Client: The site I'm asking about has a proline set in a helix, with aliphatic and aromatic side chains around it. The target is a YutD family protein from the Terrabacteria group, possibly a single domain of it, and the binder is a nanobody.

Target: MIIVNGKVFELVKEYREAFNEQVFREKYTEALDKYDVIVGDISSNILRLKGFTTKDPTSPNYVKNIPDYINESCNYNCPYFILKRVKNNE

Starting nanobody: QVQLQESGGGLVQPGGSLRLSCAASGSTFFLYSYGWYRQAPGKQREQVATIPDEDDTKYADSVKGRFTISRDNAKNTVYLQMNSLKPEDTAVYYCNARDLIPRPGGENSWGQGTQVTVSS

Structure prediction before any mutation:
């Protein structure tokens, strides 16, 4: 379980050991606070974070768009991870 | 690493109906294309229906018009509604998940299967 800015996340997918907690904390910004899913990908040795939501199917950040995001924004076979917000004790 | 559990199989008379369910565990339901496959004794496993997303479905010719695949993203569940069942539909039915993010080797996950028997 990962705690950042008072929010609790679970690592639900990790490909090629992409997740490093310290680097994640350094890259996290308050702009991500409104999302309940966070995708990290590593391109040119730089971690990028993008927020996604399970709550609004019409959003361009709806979770069904995650595969397209990764496939379009990362080199083939790039490392990536997915964190999902833990719901309870909100 | 999705885990799949099928349910809803059983014994039914020709012309009857069954609804199969496939519960997907884990928090990544949205990363997979799902499908139903079946295998009768002594035969190769064959594709019955696939649903890469809720708006895109494909069916084997032998089941078109009789079977409907669907998915409920809120419940992390895939369904196969089987109507007008025939004895030749008798098989073990398996749920499958295929990763939508392509990578070397690919990833397929299979359930343990549920028996459907259509007896006259």
């Amino acid at each position: 379980m990962i705690i950042v800015n008072g929010k609790v996340f679970e690592l639900v997918k990790e490909y090629r050991e992409a997740f490093n907690e310290q680097v994640f904390r350094e890259k996290y910004t308050e702009a991500l606070d409104k999302y309940d899913v966070i995708v990290g990908d590593i391109s040119s040795n730089i971690l990028r974070l993008k927020g996604f939501t399970t709550k609004d199917p019409t959003s361009p950040n709806y979770v069904k768009n995650i595969p397209d995001y990764i496939n379009e924004s990362c080199n083939y076979n790039c490392p990536y991870f997915i964190l999902k917000r833990v719901k309870n004790n909100e | 690493q999705v885990q799949l559990q099928e349910s809803g199989g059983g014994l039914v008379q020709p012309g009857g109906s069954l609804r199969l369910s496939c519960a997907a565990s884990g928090s990544t339901f949205f990363l997979y294309s799902y499908g139903w496959y079946r295998q009768a004794p002594g035969k190769q496993r064959e594709q019955v229906a696939t649903i890469p997303d809720e708006d895109d479905t494909k069916y084997a010719d032998s089941v078109k018009g009789r079977f409907t695949i669907s998915r409920d993203n809120a419940k992390n569940t895939v369904y196969l509604q089987m109507n007008s069942l025939k004895p030749e539909d008798t098989a073990v039915y398996y749920c499958n998940a295929r990763d939508l993010i392509p990578r070397p080797g690919g990833e397929n996950s299979w359930g343990q299967g549920t028996q459907v028997t259509v007896s006259s």

Consultant: That proline is the target's P67, and binder residues L31, L100 and I101 all rest against it. Numbering runs sequentially along each chain, without an antibody scheme. All structures and outcomes here are computed, and none has been checked by experiment.

Client: The first trial is P102K, in the binder's CDR3. The proline only grazes the target's N71 and Y76.

Consultant: This gives a better predicted binder and becomes the working design. K102 lies against N71 and hydrogen bonds to it through the backbone, while binder S27 gains a backbone hydrogen bond to target K84. Replacing proline frees a backbone NH and relaxes the loop, which may help it meet N71.

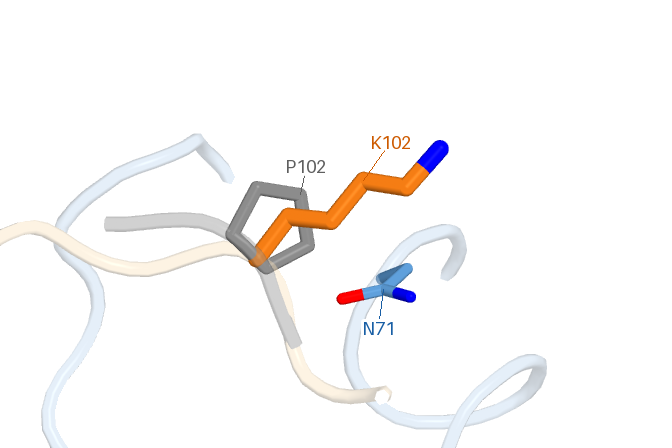
P102K beside target N71, with the old side chain gray, the new one orange and target residues blue. Here and below, any dashes link polar atoms that lie close in one sampled model; the discussion ignores those that don't recur across predictions.

Client: Next door, I101 sits against the target's P67, I70 and Y80. What does I101Y do?

Consultant: The variant is far less likely to bind, by the model. The pose shifts, Y101 meets K13, P67 and I82 instead, and binder L100 loses P67. The ring probably cannot fit the space isoleucine fills.

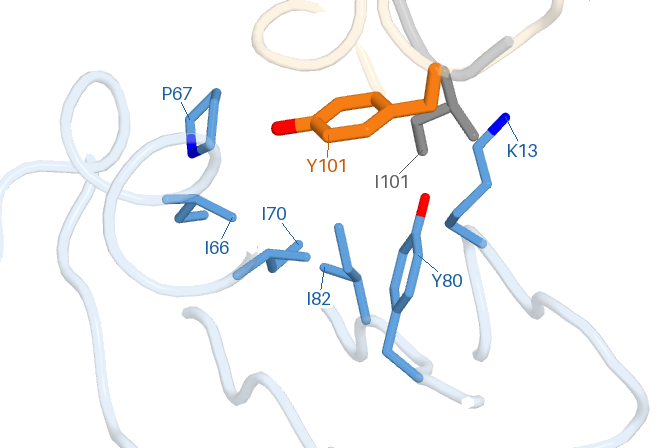
I101Y, with the old binder laid onto the new pose, among target K13, I66, P67, I70, Y80 and I82.

Client: And P52R in CDR2, where the proline has no lasting contact with the target?

Consultant: It is predicted to be tolerated, with no real change, so the working design keeps P52. The arginine forms a salt bridge with target D68, and CDR3 adds contacts with Y15 and Y80, but S27 loses its bond to K84. Gains and losses may cancel.

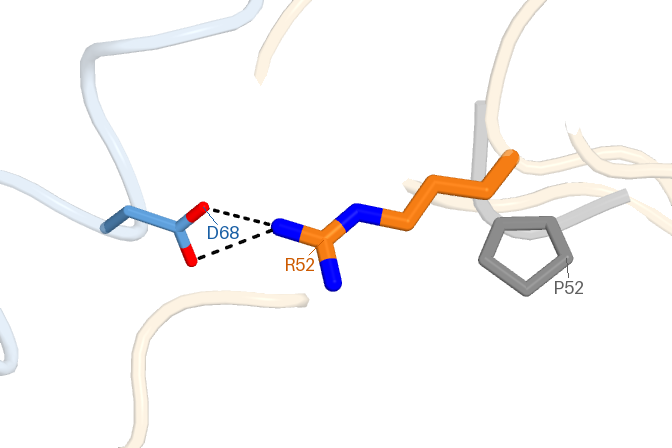
P52R and target D68.

Client: How about I101D, an acid for the isoleucine that touches P67, I70 and Y80?

Consultant: That is a much poorer predicted binder. D101 makes a salt bridge with target K13 and a hydrogen bond to Y80, yet leaves P67 and I70. The polar links apparently cannot repay the lost hydrophobic contact.

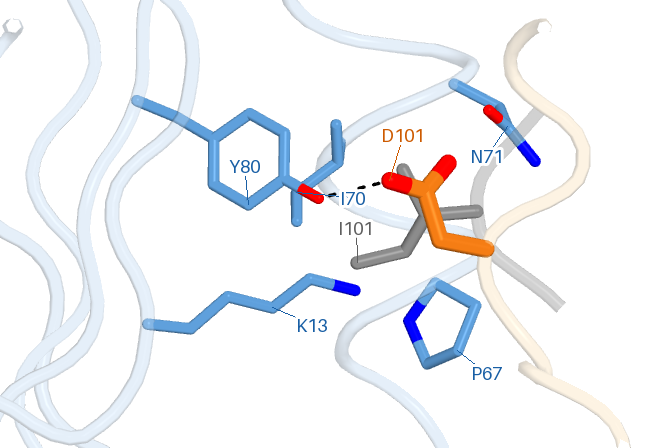
I101D with target K13, P67, I70, N71 and Y80.

Client: In CDR1, F30 leans on the target's V63 and I66. What happens with F30S?

Consultant: The substitution is predicted to be severely damaging. The model cannot place the nanobody reliably, so there are no new contacts to describe. Serine is presumably too small and polar to cover that hydrophobic patch.

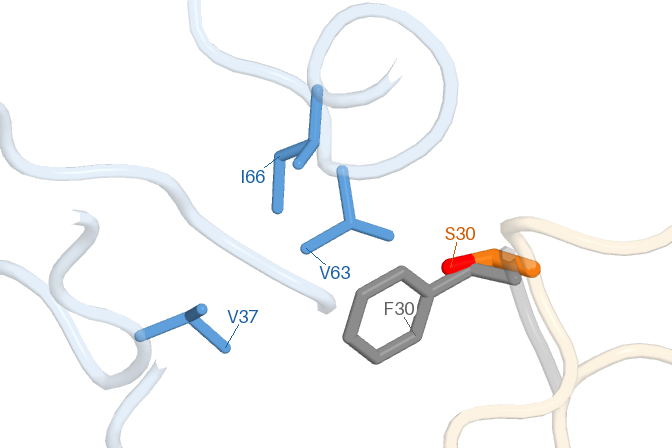
F30S, with the variant laid onto the earlier design's pose, near target V37, V63 and I66.

Client: Then F30I, which puts a branched hydrocarbon where the ring meets V63 and I66?

Consultant: By the model, it is less likely to bind. I30 touches target Y62, V63 and K64 but misses I66, and the binder's T28 and L31 lose V12 and I82, respectively. Hydrophobicity alone seems insufficient without the ring's reach and shape.

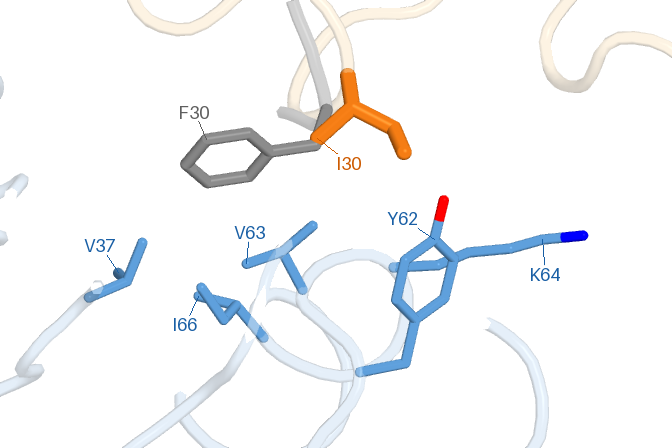
F30I among target V37, Y62, V63, K64 and I66.

Client: The next trial combines F30Y, Y34F and P52R. F30 contacts V63 and I66, while Y34, also in CDR1, and P52 have no steady partner.

Consultant: Together they are predicted to be advantageous, and all three enter the working design. Y30 keeps V63 and I66, F34 stays out of contact, and R52 pairs with D68. The binder loses S27's bond to K84 and D99's salt bridge with K13. P52R alone was neutral, and this trial cannot assign the gain to any one substitution.

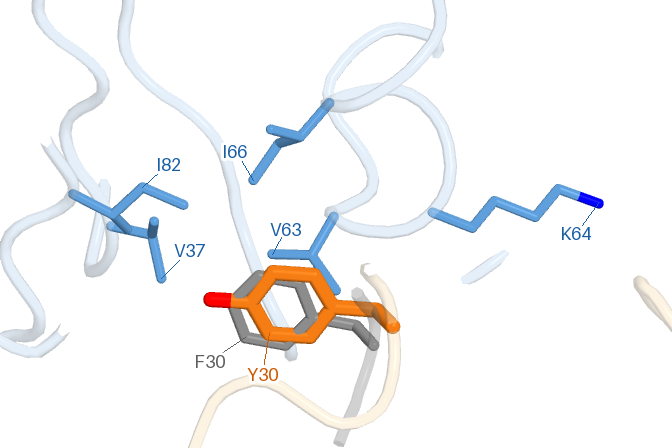
F30Y with target V37, V63, K64, I66 and I82.

Client: With R52 now paired to D68, what does R52I do?

Consultant: It makes a poorer predicted binder. I52 finds no stable contact, which suggests that the salt bridge contributes in this background.

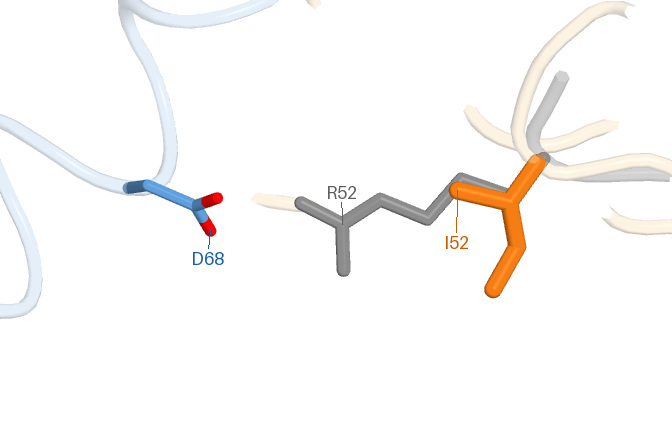
R52I and target D68.

Client: Now take L31I, I101T and K102R together. L31, in CDR1, touches K13, I66, P67 and I82. I101 touches P67, I70 and Y80, and K102 has its backbone bond to N71 and lies along N71 and Y76.

Consultant: The combination is far less likely to bind, by the model. I31 retains only K13 and P67. T101 keeps isoleucine's partners and adds a hydrogen bond to Y80, while R102 abandons N71 and Y76 for Y15. Binder R103 loses Y15 and P104 loses N77. Both loops seem to fit less well, but no single substitution can be blamed.

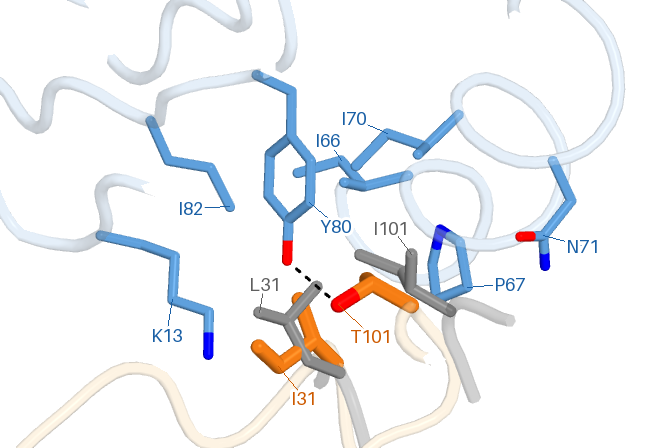
I101T and L31I among target K13, I66, P67, I70, N71, Y80 and I82.

Client: What about R52N, a neutral polar residue for the arginine that pairs with D68?

Consultant: The prediction is that it is damaging. N52 holds no steady contact, although binder D99 regains its salt bridge with K13. Like isoleucine, asparagine probably lacks the length and charge to engage D68.

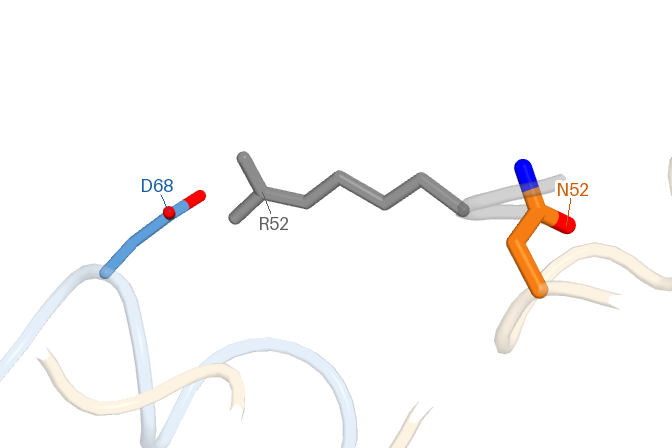
R52N and target D68.

Client: R103 in CDR3 rests on target Y15, and in the starting design it lies near the like charge of K13. How does R103M fare?

Consultant: The result is a poorer predicted binder. M103 touches Y15, C74, N77 and Y80, and the bridge from D99 to K13 returns, but binder L31 loses K13. The contacts do not clearly explain the decline, and a broader footprint is no guarantee of improvement.

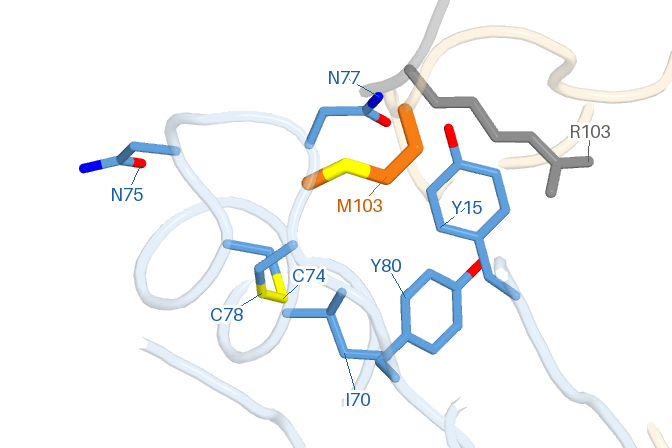
R103M among target Y15, I70, C74, N75, N77, C78 and Y80.

Client: Y30 covers V63 and I66. What is the outcome of Y30E?

Consultant: It is predicted to be highly damaging. E30 keeps only V63, while binder T28 loses V12 and L31 loses K13. A carboxylate likely suits this nonpolar patch badly and unsettles the rest of CDR1.

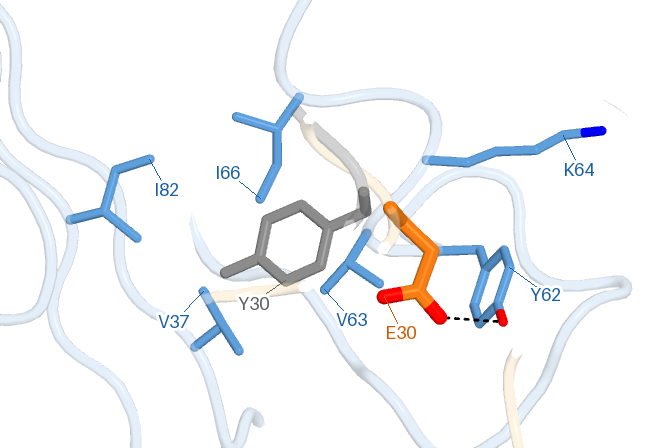
Y30E with target V37, Y62, V63, K64, I66 and I82.

Client: Consider T28Y, L100S and K102I. T28 in CDR1 touches V12, L100 touches P67, and K102 lies against N71 and Y76. Both L100 and K102 make backbone hydrogen bonds to N71.

Consultant: This variant is less likely to bind, by the model. Y28 keeps V12 and adds I82, and S100 and I102 preserve the earlier contacts. However, binder Y30 and L31 both lose I66, and L31 also loses P67. CDR1 lifting from the helix may be the cost, though which substitution causes it is unclear.

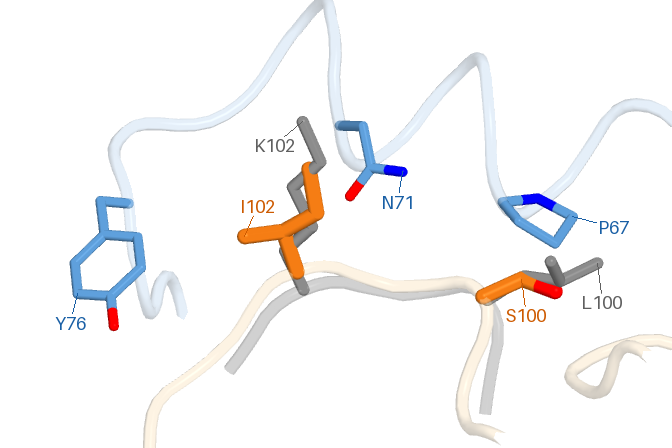
K102I and L100S with target P67, N71 and Y76.

Client: And I101M, another hydrophobic residue at the position facing P67, I70 and Y80?

Consultant: It comes out as a much poorer predicted binder. M101 touches the same residues, so the contacts do not account for the drop. Alongside the tyrosine and aspartate results, it suggests a need for isoleucine's compact, branched, nonpolar shape.

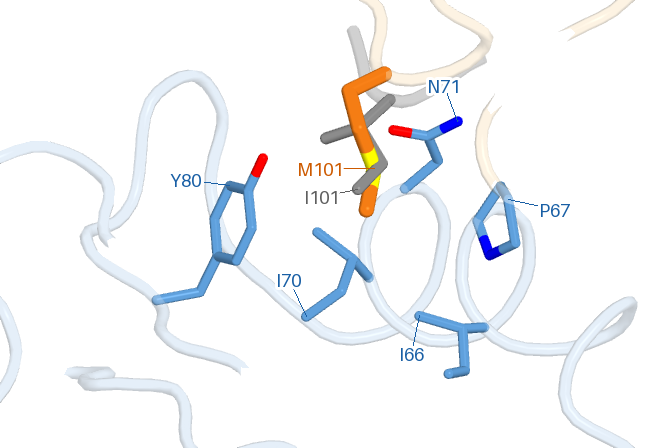
I101M among target I66, P67, I70, N71 and Y80.

Client: K102 bonds to N71 through its backbone and lies along N71 and Y76. What about K102S?

Consultant: That substitution is predicted to be damaging. S102 keeps the hydrogen bond but no longer nestles against either residue. Lysine's long side chain therefore seems to add something beyond the backbone bond.

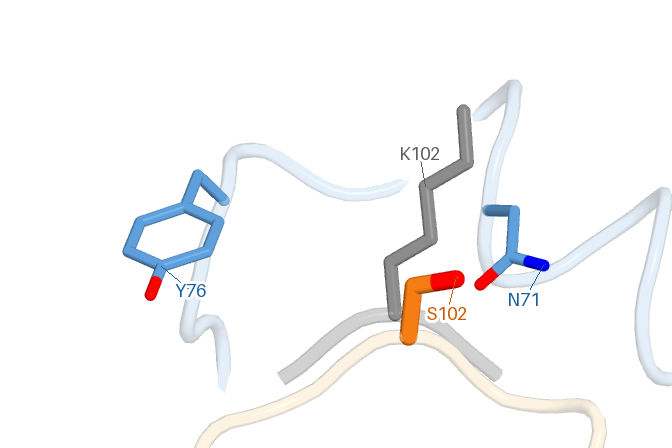
K102S with target N71 and Y76.

Client: How does Y30N do, with an amide replacing the ring over V63 and I66?

Consultant: By the model, it is far less likely to bind, and no dependable arrangement of the complex emerges. As with serine, a small polar side chain probably leaves the patch uncovered.

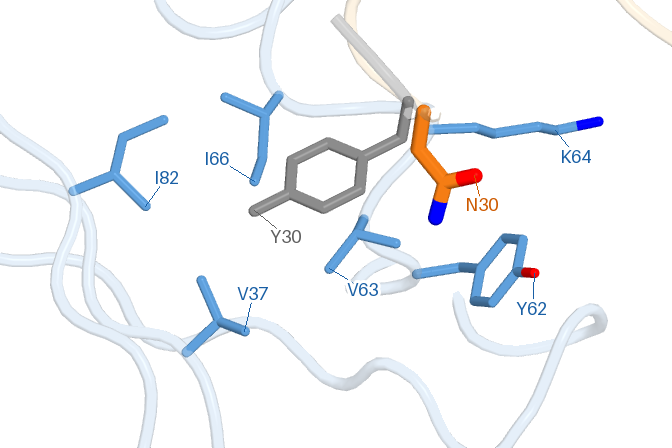
Y30N, with the variant laid onto the earlier design's pose, near target V37, Y62, V63, K64, I66 and I82.

Client: In the working design, D99 in CDR3 only brushes the target's K13 and Y80. What does D99E do?

Consultant: It yields a better predicted binder and is carried forward. E99 is just as loosely in touch with K13 and Y80, so the contacts leave the improvement unexplained.

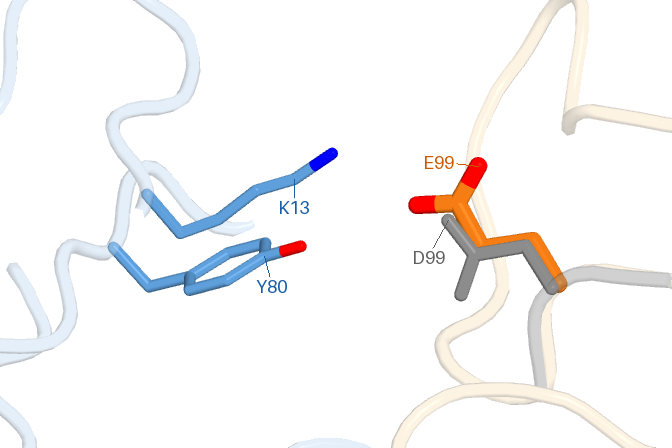
D99E near target K13 and Y80.

Client: Which design is best overall?

Consultant: The one carrying F30Y, Y34F, P52R, D99E and P102K. It is a far better predicted binder than the start, and its interface is modelled with confidence.

Final nanobody: QVQLQESGGGLVQPGGSLRLSCAASGSTFYLYSFGWYRQAPGKQREQVATIRDEDDTKYADSVKGRFTISRDNAKNTVYLQMNSLKPEDTAVYYCNARELIKRPGGENSWGQGTQVTVSS

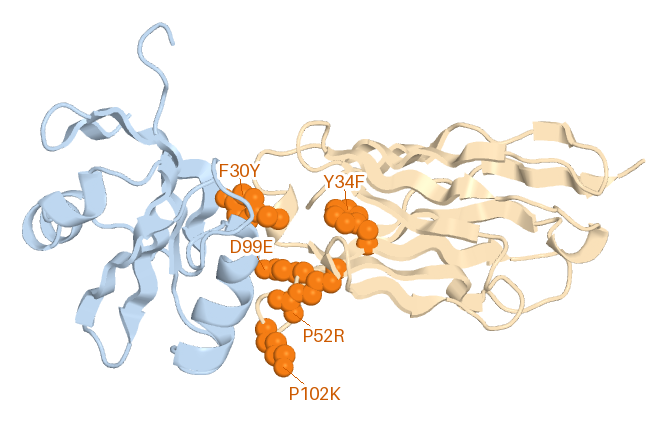
The whole final complex, with the target pale blue, the binder pale orange and the side chains that differ from the start as orange spheres.

Client: So what does this target want from a binder?

Consultant: The predictions favor close hydrophobic cover around the target's P67. That means an aromatic ring at binder position 30, tyrosine or phenylalanine, over V63 and I66, and isoleucine at 101 against P67, I70 and Y80. L31 spans K13, I66, P67 and I82, though it is never varied alone.

Around that core, they favor backbone hydrogen bonds to N71 from positions 100 and 102, with lysine at 102 reaching Y76. They also prefer arginine at 52 facing D68 in the final background, arginine over methionine at 103 beside Y15, and glutamate over aspartate at 99.

They disfavor small polar or acidic residues at 30, every tested replacement for I101, and trading hydrophobic fit for polar links. A salt bridge to K13 is a poor guide, since several poorer predicted binders have one and the final design does not.